# Mutating a minibinder against 2-C-methyl-D-erythritol 2,4-cyclodiphosphate synthase

The target was 2-C-methyl-D-erythritol 2,4-cyclodiphosphate synthase from the Terrabacteria group.

Target sequence: MLRVGSGLDVHAFALDVPLWLGGILIPHSHGLAGHSDGDVAVHALIDALLGAAGRGDIGEWFPSTDERWRRTRSTEMLRHVWSALKDDDWRLENVDLTIVAAEPRLAGYRQPMRLAIADALTCEIGQVSLKATTTDGMGAIGRAEGILAMATALLWRDDDQ

Starting binder sequence: RRSRRRSSSSSDEREREILKIILFALMQKFAFDFIITFVASNDGDAEELQEIVKVFKAIQKKLNEVINS

Structure prediction before any mutation:
């Protein structure tokens, strides 16, 4: 059976935190606020995978009793989710991510992001598409007040006989 | 095996599943394009954007539940 899911997330920039985005550390003057490392792209991807599998959302999986997850990188959360979905016989067809940001410039980081995500999903890099775009300077994202990410995931599972 | 039997052709059922996935993918593409356009045209700050995104996330969660039911 084929299943599709989608994810959407936004995080505001914050001073004095590192920028984790797409599973990598990017040199920048500030990073994204959040409970974990603030990796908005990985968070959107987690929601896409959970949506495709009908397994809730990121907030249900990583709740406030979550001292373990407060200091965990988002790619470890992604590995945890994906391991559970694989145990339920889900297979990955592909993922497609879009990052909407005014800064920093992301062109040089797209391939490393695809590699980090593919490693966490234990899949081929060709199964991970990642795009970066802007709002042409418009709105909160265009003023560099935060980063928005969207993801789509296509999963499949064999018929249960 | 415990699933309810449907009409006489499993090929027709598979075709309907594929059409549902295609329709959902098209709707998600339009929704994503709308979200980018909305974000670009909205003069609100990041806090206002976060509240709007909460609404879109709730809608997205409902759509995921419907298509995968």
């Amino acid at each position: 059976m084929l299943r599709v899911g989608s994810g959407l997330d936004v995080h505001a920039f914050a001073l004095d935190v590192p920028l984790w985005l797409g599973g990598i550390l990017i040199p920048h003057s500030h990073g994204l606020a959040g409970h974990s490392d603030g990796d908005v792209a990985v968070h959107a991807l987690i929601d896409a995978l959970l949506g495709a599998a009908g397994r809730g959302d990121i907030g249900e999986w990583f709740p406030s009793t979550d001292e373990r997850w407060r200091r965990t990188r988002s790619t470890e959360m992604l590995r945890h989710v994906w391991s559970a979905l694989k145990d339920d016989d889900w297979r990955l067809e592909n993922v497609d991510l879009t990052i909407v940001a005014a800064e920093p410039r992301l062109a040089g980081y797209r391939q490393p992001m695809r590699l980090a995500i593919a490693d966490a999903l234990t899949c081929e890099i060709g199964q991970v598409s990642l795009k970066a775009t802007t709002t042409d300077g418009m709105g909160a994202i265009g003023r560099a007040e935060g980063i928005l990410a969207m993801a789509t995931a296509l999963l499949w599972r064999d018929d249960d006989q | 095996r415990r699933s309810r039997r449907r009409s006489s052709s499993s090929s027709d059922e598979r075709e309907r599943e594929i059409l549902k996935i295609i329709l959902f993918a098209l709707m998600q593409k339009f929704a994503f394009d709308f979200i980018i356009t909305f974000v670009a045209s909205n003069d609100g700050d990041a806090e206002e954007l976060q509240e709007i995104v909460k609404v879109f996330k709730a809608i997205q969660k409902k759509l995921n539940e419907v298509i995968n039911s």

All structures and effects on binding were computed rather than measured, reflecting how a structure prediction model judged each interface.

## Candidate 1: K61->Y

In the starting design, binder K61 on helix 2 formed salt bridges with target D57 and E60. Binding was evaluated for K61->Y, which was predicted to neither help nor hurt. The tyrosine lay against target G56 instead, and binder K57 gained a salt bridge to target D47, possibly offsetting the lost charge pairs. The start remained the running best.

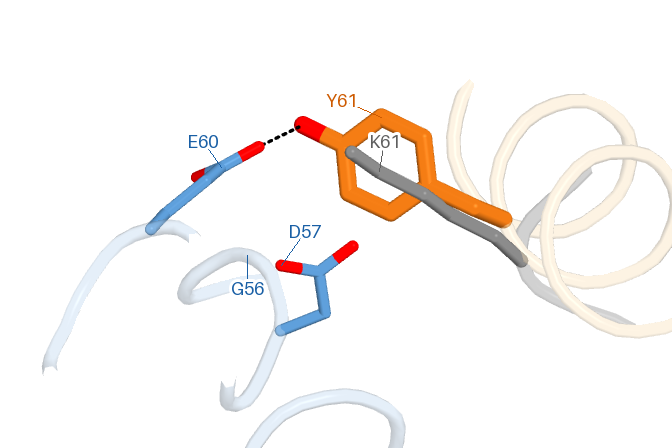
K61->Y near target G56, D57 and E60, with the old side chain gray, the new one orange and target residues blue. Only one of the repeated predictions is pictured each time, with dashes for its possible hydrogen bonds; the description keeps to bonds found in a majority of the models.

## Candidate 2: I67->V

Binder I67, near the end of helix 2, only grazed target V4. If tested, I67->V should come out level with the running best. Valine made the same marginal contact, suggesting that the extra carbon of isoleucine contributed little. The mutation was not kept.

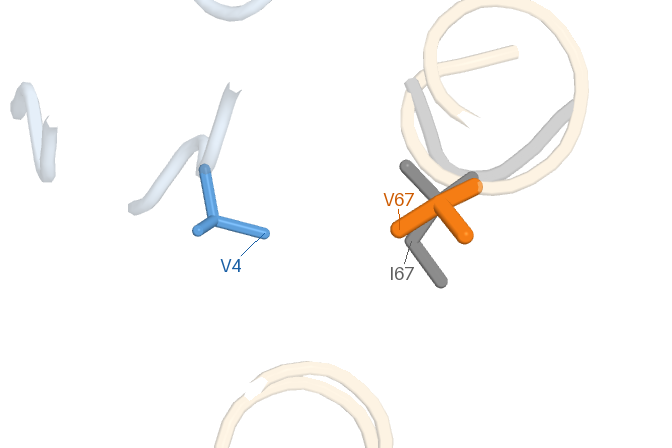
I67->V beside target V4.

## Candidate 3: K57->I/Q60->T/N68->E

On binder helix 2, K57 touched target L8 and paired with target D9. Binder Q60 hydrogen-bonded to target S6 and L8, and binder N68 to the target backbone at G51 and A52. After K57->I/Q60->T/N68->E, the binder was predicted to hold the target more loosely than the running best did. It could not be placed reliably, so the loss could not be traced to any contact or single mutation.

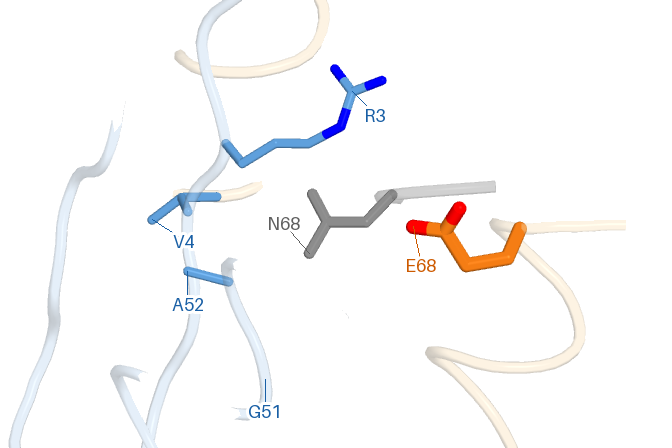
N68->E with target R3, V4, G51 and A52, the variant laid onto the earlier design's pose.

## Candidate 4: D43->W

Binder D43, in the loop between the helices, made a backbone hydrogen bond to target R143. Predicted binding, given D43->W, dropped. No dependable bound arrangement emerged. A bulky aromatic ring may have suited this turn poorly, but there were no contacts to confirm that.

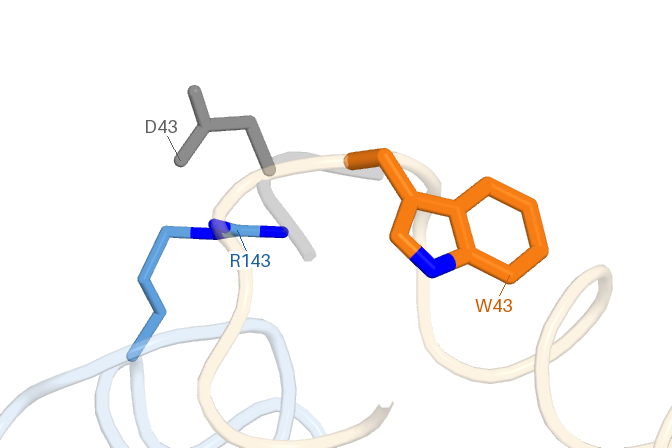
D43->W with target R143.

## Candidate 5: D43->Q

The same binder aspartate, with its backbone bond to target R143, next became glutamine. Binding was evaluated for D43->Q, which made no appreciable difference in the prediction. Glutamine only brushed target R143, while a new hydrogen bond joined the backbones of binder A40 and target G139. The loop apparently tolerated a polar residue without a negative charge. The start was retained.

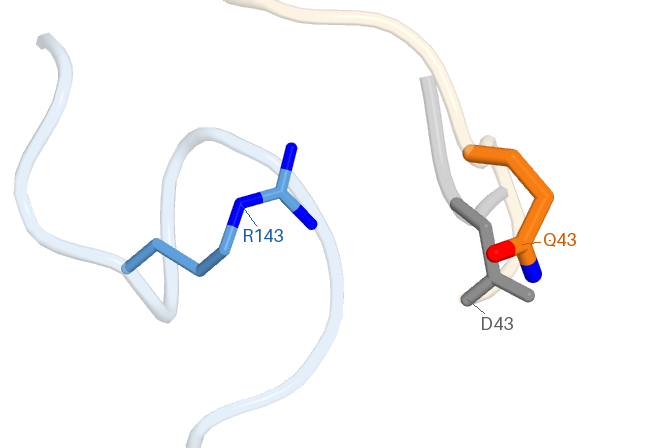
D43->Q with target R143.

## Candidate 6: N64->S

Binder N64 on helix 2 hydrogen-bonded to the backbone of target S6 and rested against target G51. In a test, N64->S would be expected to match the running best. Serine bonded to the backbone of target G51 instead, which looked like an even trade, and it was not adopted.

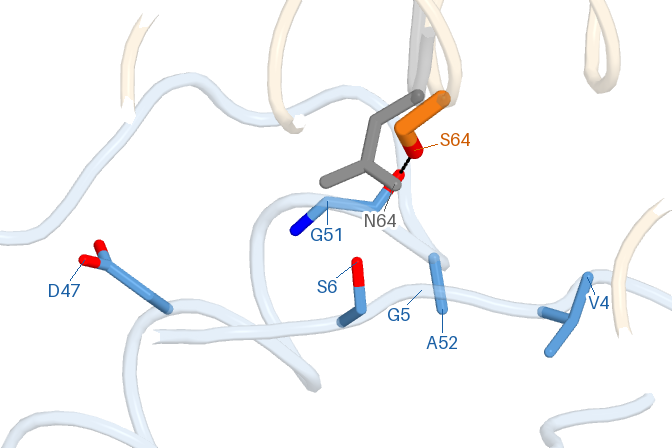
N64->S among target V4, G5, S6, D47, G51 and A52.

## Candidate 7: A40->K

Binder A40, late in helix 1, sat against target T135 and M138. After A40->K, the modelled binder held the target more tightly than the running best did. Lysine preserved that packing and added a salt bridge to target D136. Its hydrocarbon stem probably did the work of alanine while carrying a positive charge out to the carboxylate. This candidate became the running best.

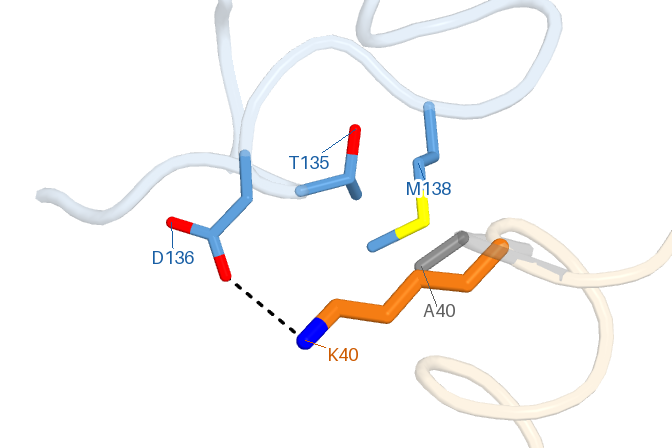
A40->K with target T135, D136 and M138.

## Candidate 8: L49->F

Binder L49 on helix 2 nestled against target V10 and I141. Computed binding, given L49->F, fell. Phenylalanine touched the same residues, so the contacts did not explain the decline. A rigid, flat ring may have fitted these branched side chains less well than leucine, which stayed.

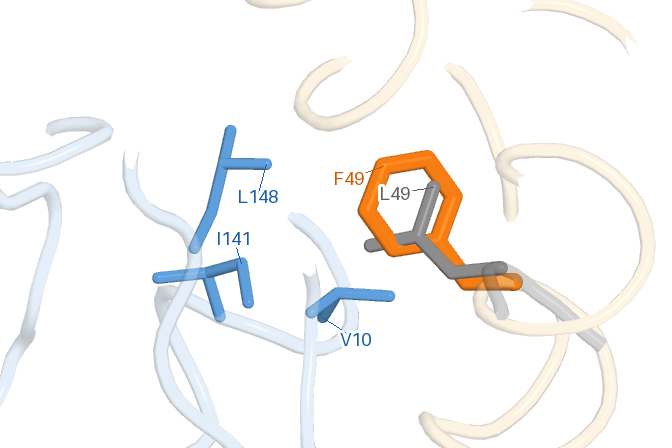
L49->F with target V10, I141 and L148.

## Candidate 9: E17->K

In the running best, binder E17 on helix 1 touched target M1, bonded to the backbone of target L2 and lay near the like charge of target D159. Binding was evaluated for E17->K, which was predicted to hurt. Lysine rested on target L2 without the hydrogen bond, and binder F24 lost contact with target S6. Those losses may have outweighed any relief from charge repulsion.

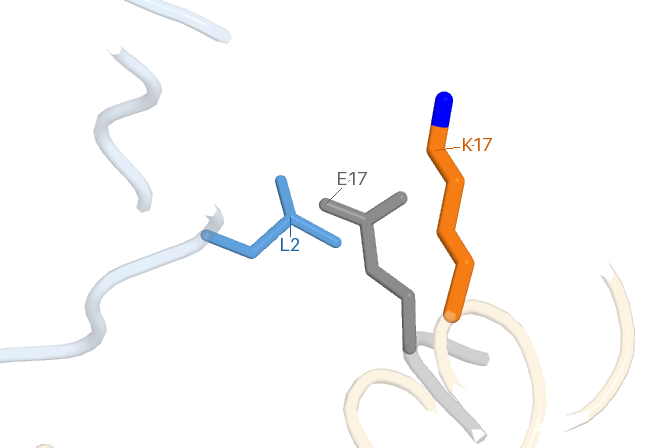
E17->K beside target L2, with the old binder laid onto the new pose.

## Candidate 10: K57->N

Binder K57, midway along helix 2, lay across target L8 and formed a salt bridge with target D9. If tested, K57->N should finish even with the running best. Asparagine hydrogen-bonded to the backbone of target L8, perhaps compensating for the missing salt bridge. Lysine was retained.

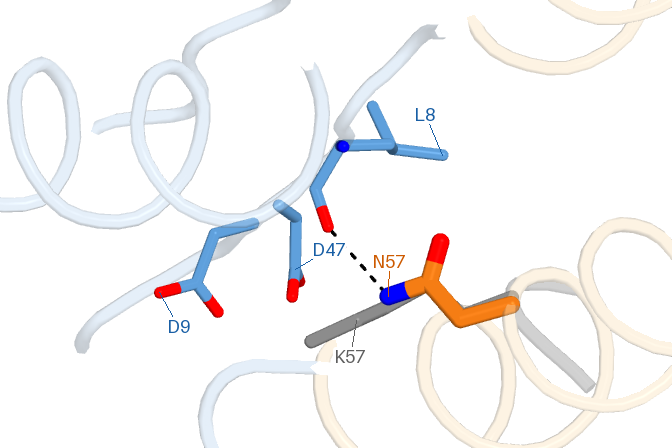
K57->N with target L8, D9 and D47.

## Candidate 11: D43->L

Binder loop residue D43 still made its backbone bond to target R143. After D43->L, the binder's predicted grip was looser than that of the running best. Leucine found no lasting contact with the target. Taken with the tryptophan and glutamine results, this suggested that the position suited polar side chains better than large hydrophobic ones.

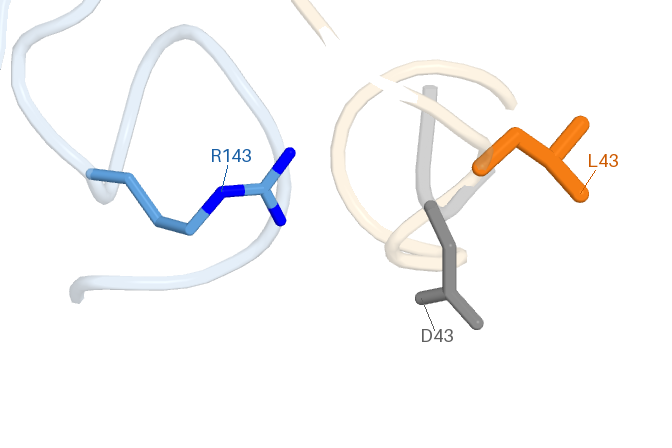
D43->L with target R143.

## Candidate 12: Q50->M

Binder Q50 on helix 2 touched target V10 and hydrogen-bonded to its backbone. Predicted binding, given Q50->M, stayed level. Methionine gave up the bond but lay along target V10 and H11, so broader packing may have balanced the loss. It was not carried forward.

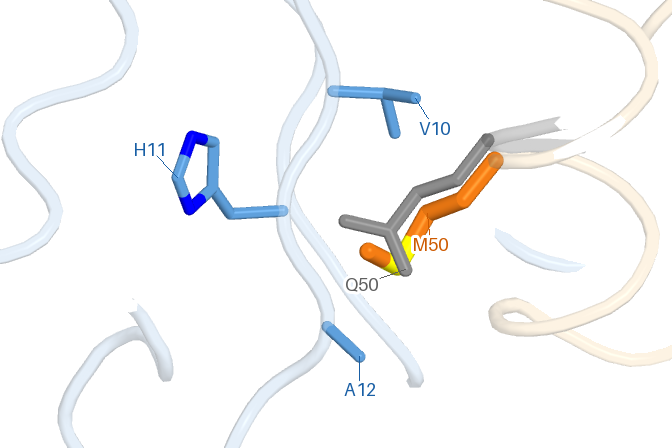
Q50->M with target V10, H11 and A12.

## Candidate 13: N64->E

In the running best, binder N64 hydrogen-bonded to the backbone of target G51. Binding was evaluated for N64->E, which was predicted to help. Glutamate settled against target G5 and G51 and bonded to the target backbone at S6 and A52. On helix 1, binder F24 and Q28 also gained contact with target T152, although binder K57 lost its salt bridge to target D9.

Glutamate formed no salt bridge, and the shorter serine had been neutral, so greater reach toward the target backbone seemed the likeliest explanation. N64->E joined A40->K in the running best.

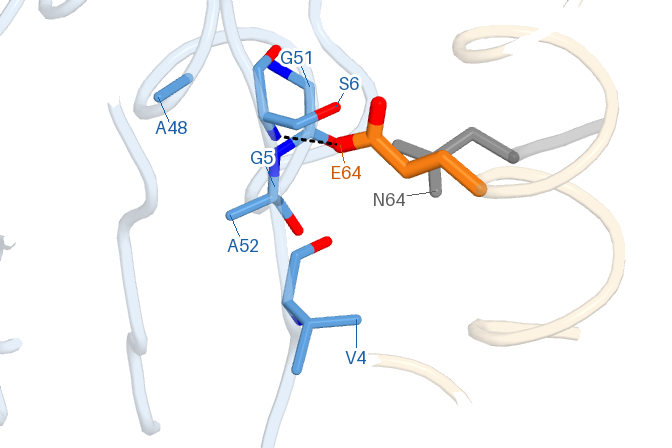
N64->E among target V4, G5, S6, A48, G51 and A52.

## Candidate 14: I36->Q/Q50->H/I67->V

Binder I36 on helix 1 leaned on target V100, binder Q50 bonded to the backbone of target V10, and binder I67 skimmed target V4. If tested, I36->Q/Q50->H/I67->V should fall behind the running best. Binder Q36 left target V100 and only grazed target T133 and T134. Histidine touched target V10 without the hydrogen bond, and valine remained peripheral. Since I67->V alone had been neutral earlier, the other mutations were likelier causes, though neither was isolated.

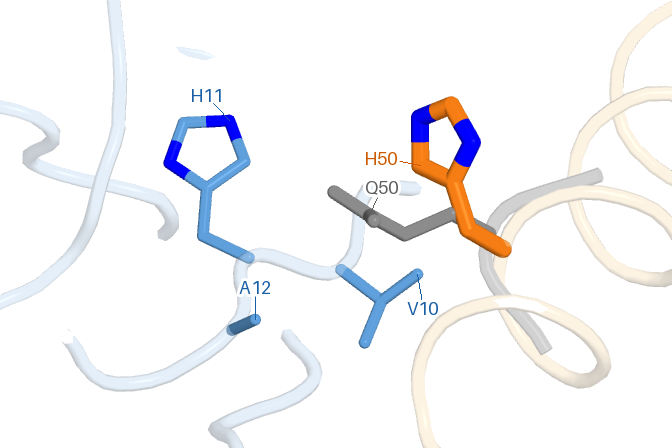
Q50->H with target V10, H11 and A12.

## Candidate 15: I36->G

This mutation removed the binder side chain that met target V100. After I36->G, the binder was predicted to hold on far more loosely than the running best did. Glycine made no persistent contact, and binder helix 1 also lost packing against target L2 and T152. Glycine both removes hydrophobic surface and destabilizes helices, and either effect could have unsettled these distant contacts.

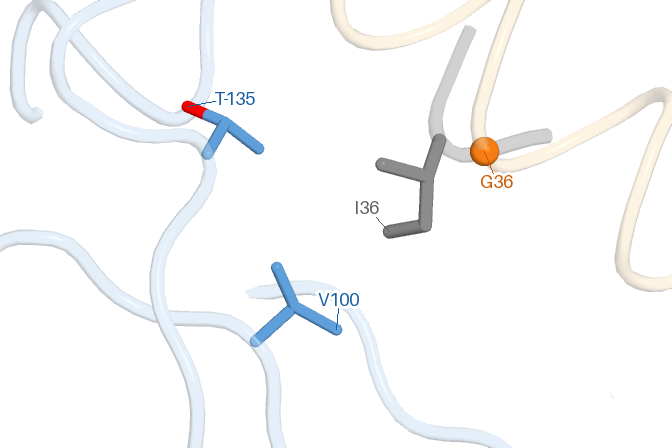
I36->G with target V100 and T135.

## Candidate 16: E13->R/E15->K/V39->I

Early in binder helix 1, E13 and E15 had no stable target contacts, while V39 at its far end touched target T135 and I141. Computed binding, given E13->R/E15->K/V39->I, rose. Binder R13 formed a salt bridge with target D159, and binder I39 extended the existing packing to target G139. Binder K15 stayed out of contact, while binder K20 gained packing on target V4.

Charge pairing and fuller packing were both plausible contributors, but their effects could not be separated. All three mutations entered the running best.

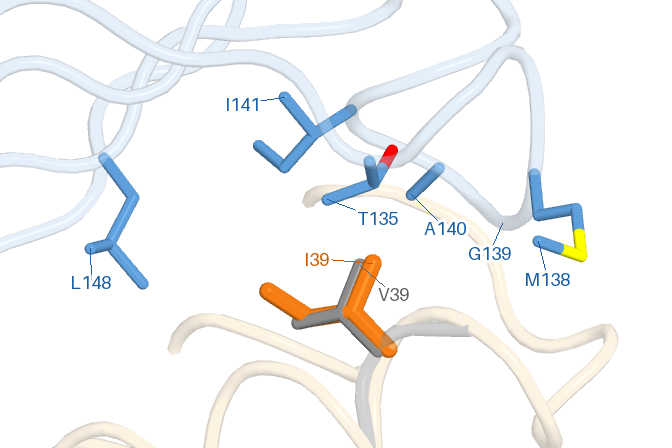
V39->I among target T135, M138, G139, A140, I141 and L148.

## Candidate 17: Q28->E/G44->A/D45->S

Binder Q28 on helix 1 touched target T152. In the binder loop, G44 made a backbone bond to target R143, and D45 brushed target A140, R143 and E145. Binding was evaluated for Q28->E/G44->A/D45->S, which weakened it in the prediction. The replacements kept those contacts, and glutamate added a hydrogen bond to target S6, but binder D43 lost its bond to target R143 and binder K20 left target V4. A strained turn or a partly buried charge may have been responsible.

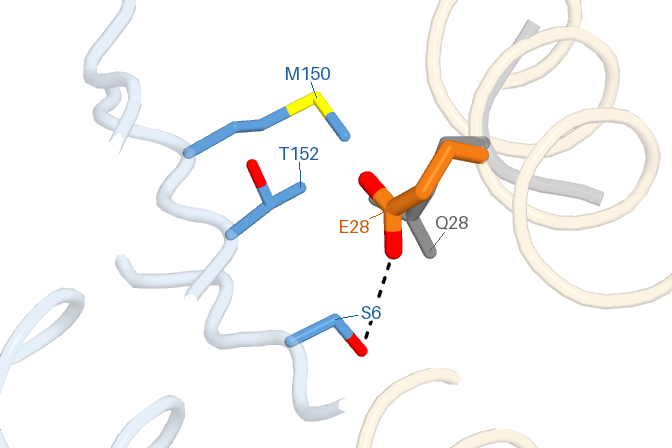
Q28->E with target S6, M150 and T152.

## Candidate 18: F24->M/I36->V/K40->I

On helix 1, binder F24 covered target V4, G5, S6 and T152, binder I36 met target V100, and binder K40 paired with target D136. If tested, F24->M/I36->V/K40->I should trail far behind the running best. Methionine reached only target V4, valine had no consistent partner, and isoleucine touched only target M138. Thinner packing and the missing salt bridge probably weakened the helix's hold, with each mutation's share unknown.

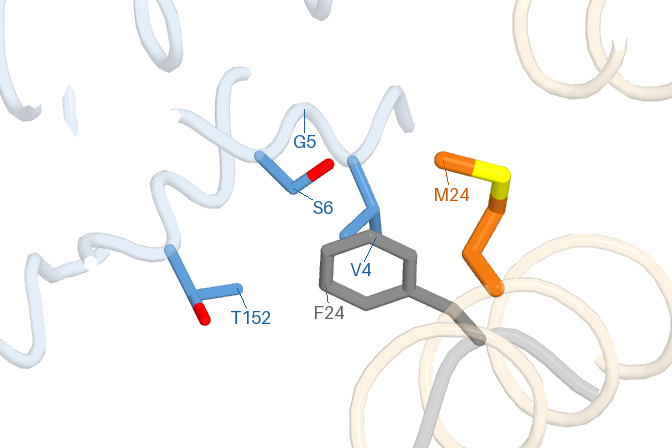
F24->M with target V4, G5, S6 and T152.

## Candidate 19: R13->K/F32->K/T37->N

Also on helix 1, binder R13 paired with target D159, binder F32 lay on target T98 and M150, and binder T37 had no regular contact. After R13->K/F32->K/T37->N, the binder was predicted to hold about as tightly as the running best did. Binder K13 preserved the salt bridge, and binder N37 remained unengaged. Binder K32 kept the packing, presumably through its hydrocarbon stem, despite the nearby positive charge of target K131. Binder I36 lost contact with target V100. These mutations were not adopted.

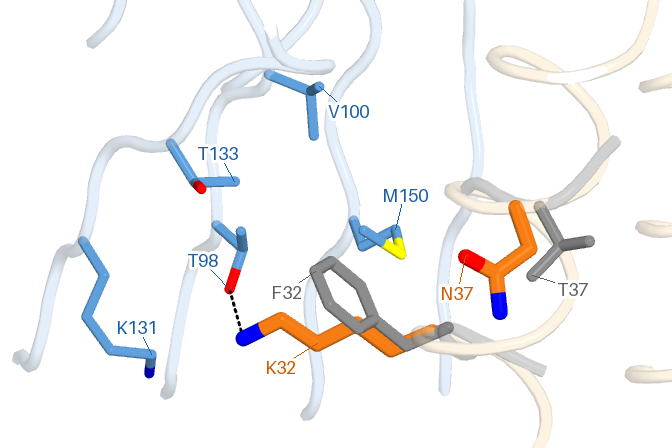
F32->K/T37->N with target T98, V100, K131, T133 and M150.

## The final design: E13->R/E15->K/V39->I/A40->K/N64->E

Candidate 16 was the best overall, with a confidently modelled interface and far better predicted binding than the start.

Final binder sequence: RRSRRRSSSSSDRRKREILKIILFALMQKFAFDFIITFIKSNDGDAEELQEIVKVFKAIQKKLEEVINS

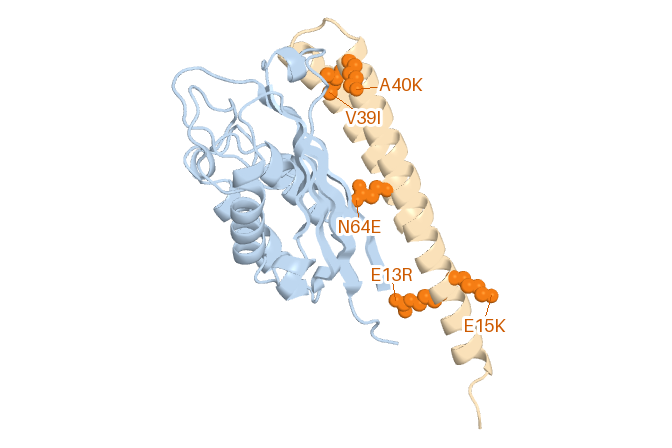
The whole final complex, with the target pale blue, the binder pale orange and side chains that differ from the start as orange spheres.

## What this target wants from a binder

The predictions favored substantial hydrophobic side chains against the target's strands and the patch around target I141. Binder F24, I36, I39 and L49 supplied much of this packing, alongside the unmutated binder I35 and V53 on target L8. Leucine was preferred to phenylalanine at binder position 49. Every candidate that replaced binder I36 did worse, although only glycine was tried alone, and the contact with target V100 disappeared once without a net cost.

At the ends of binder helix 1, the predictions favored long, positive side chains within reach of target carboxylates. The clearest case was binder K40 with target D136, while binder R13 with target D159 was supported only as part of a group. On helix 2, glutamate was favored at binder position 64, apparently for reaching the target backbone around G5, S6 and G51. Binder positions 50, 57, 61 and 67 each accepted a substitution with little predicted change.

The predictions argued against glycine at binder position 36, large hydrophobic residues at binder position 43, and changing binder F24, I36 and K40 together to residues that covered less of the target. They also disfavored lysine at binder position 17, where glutamate bonded to the backbone of target L2: a nearby target carboxylate was not enough to make a positive charge useful.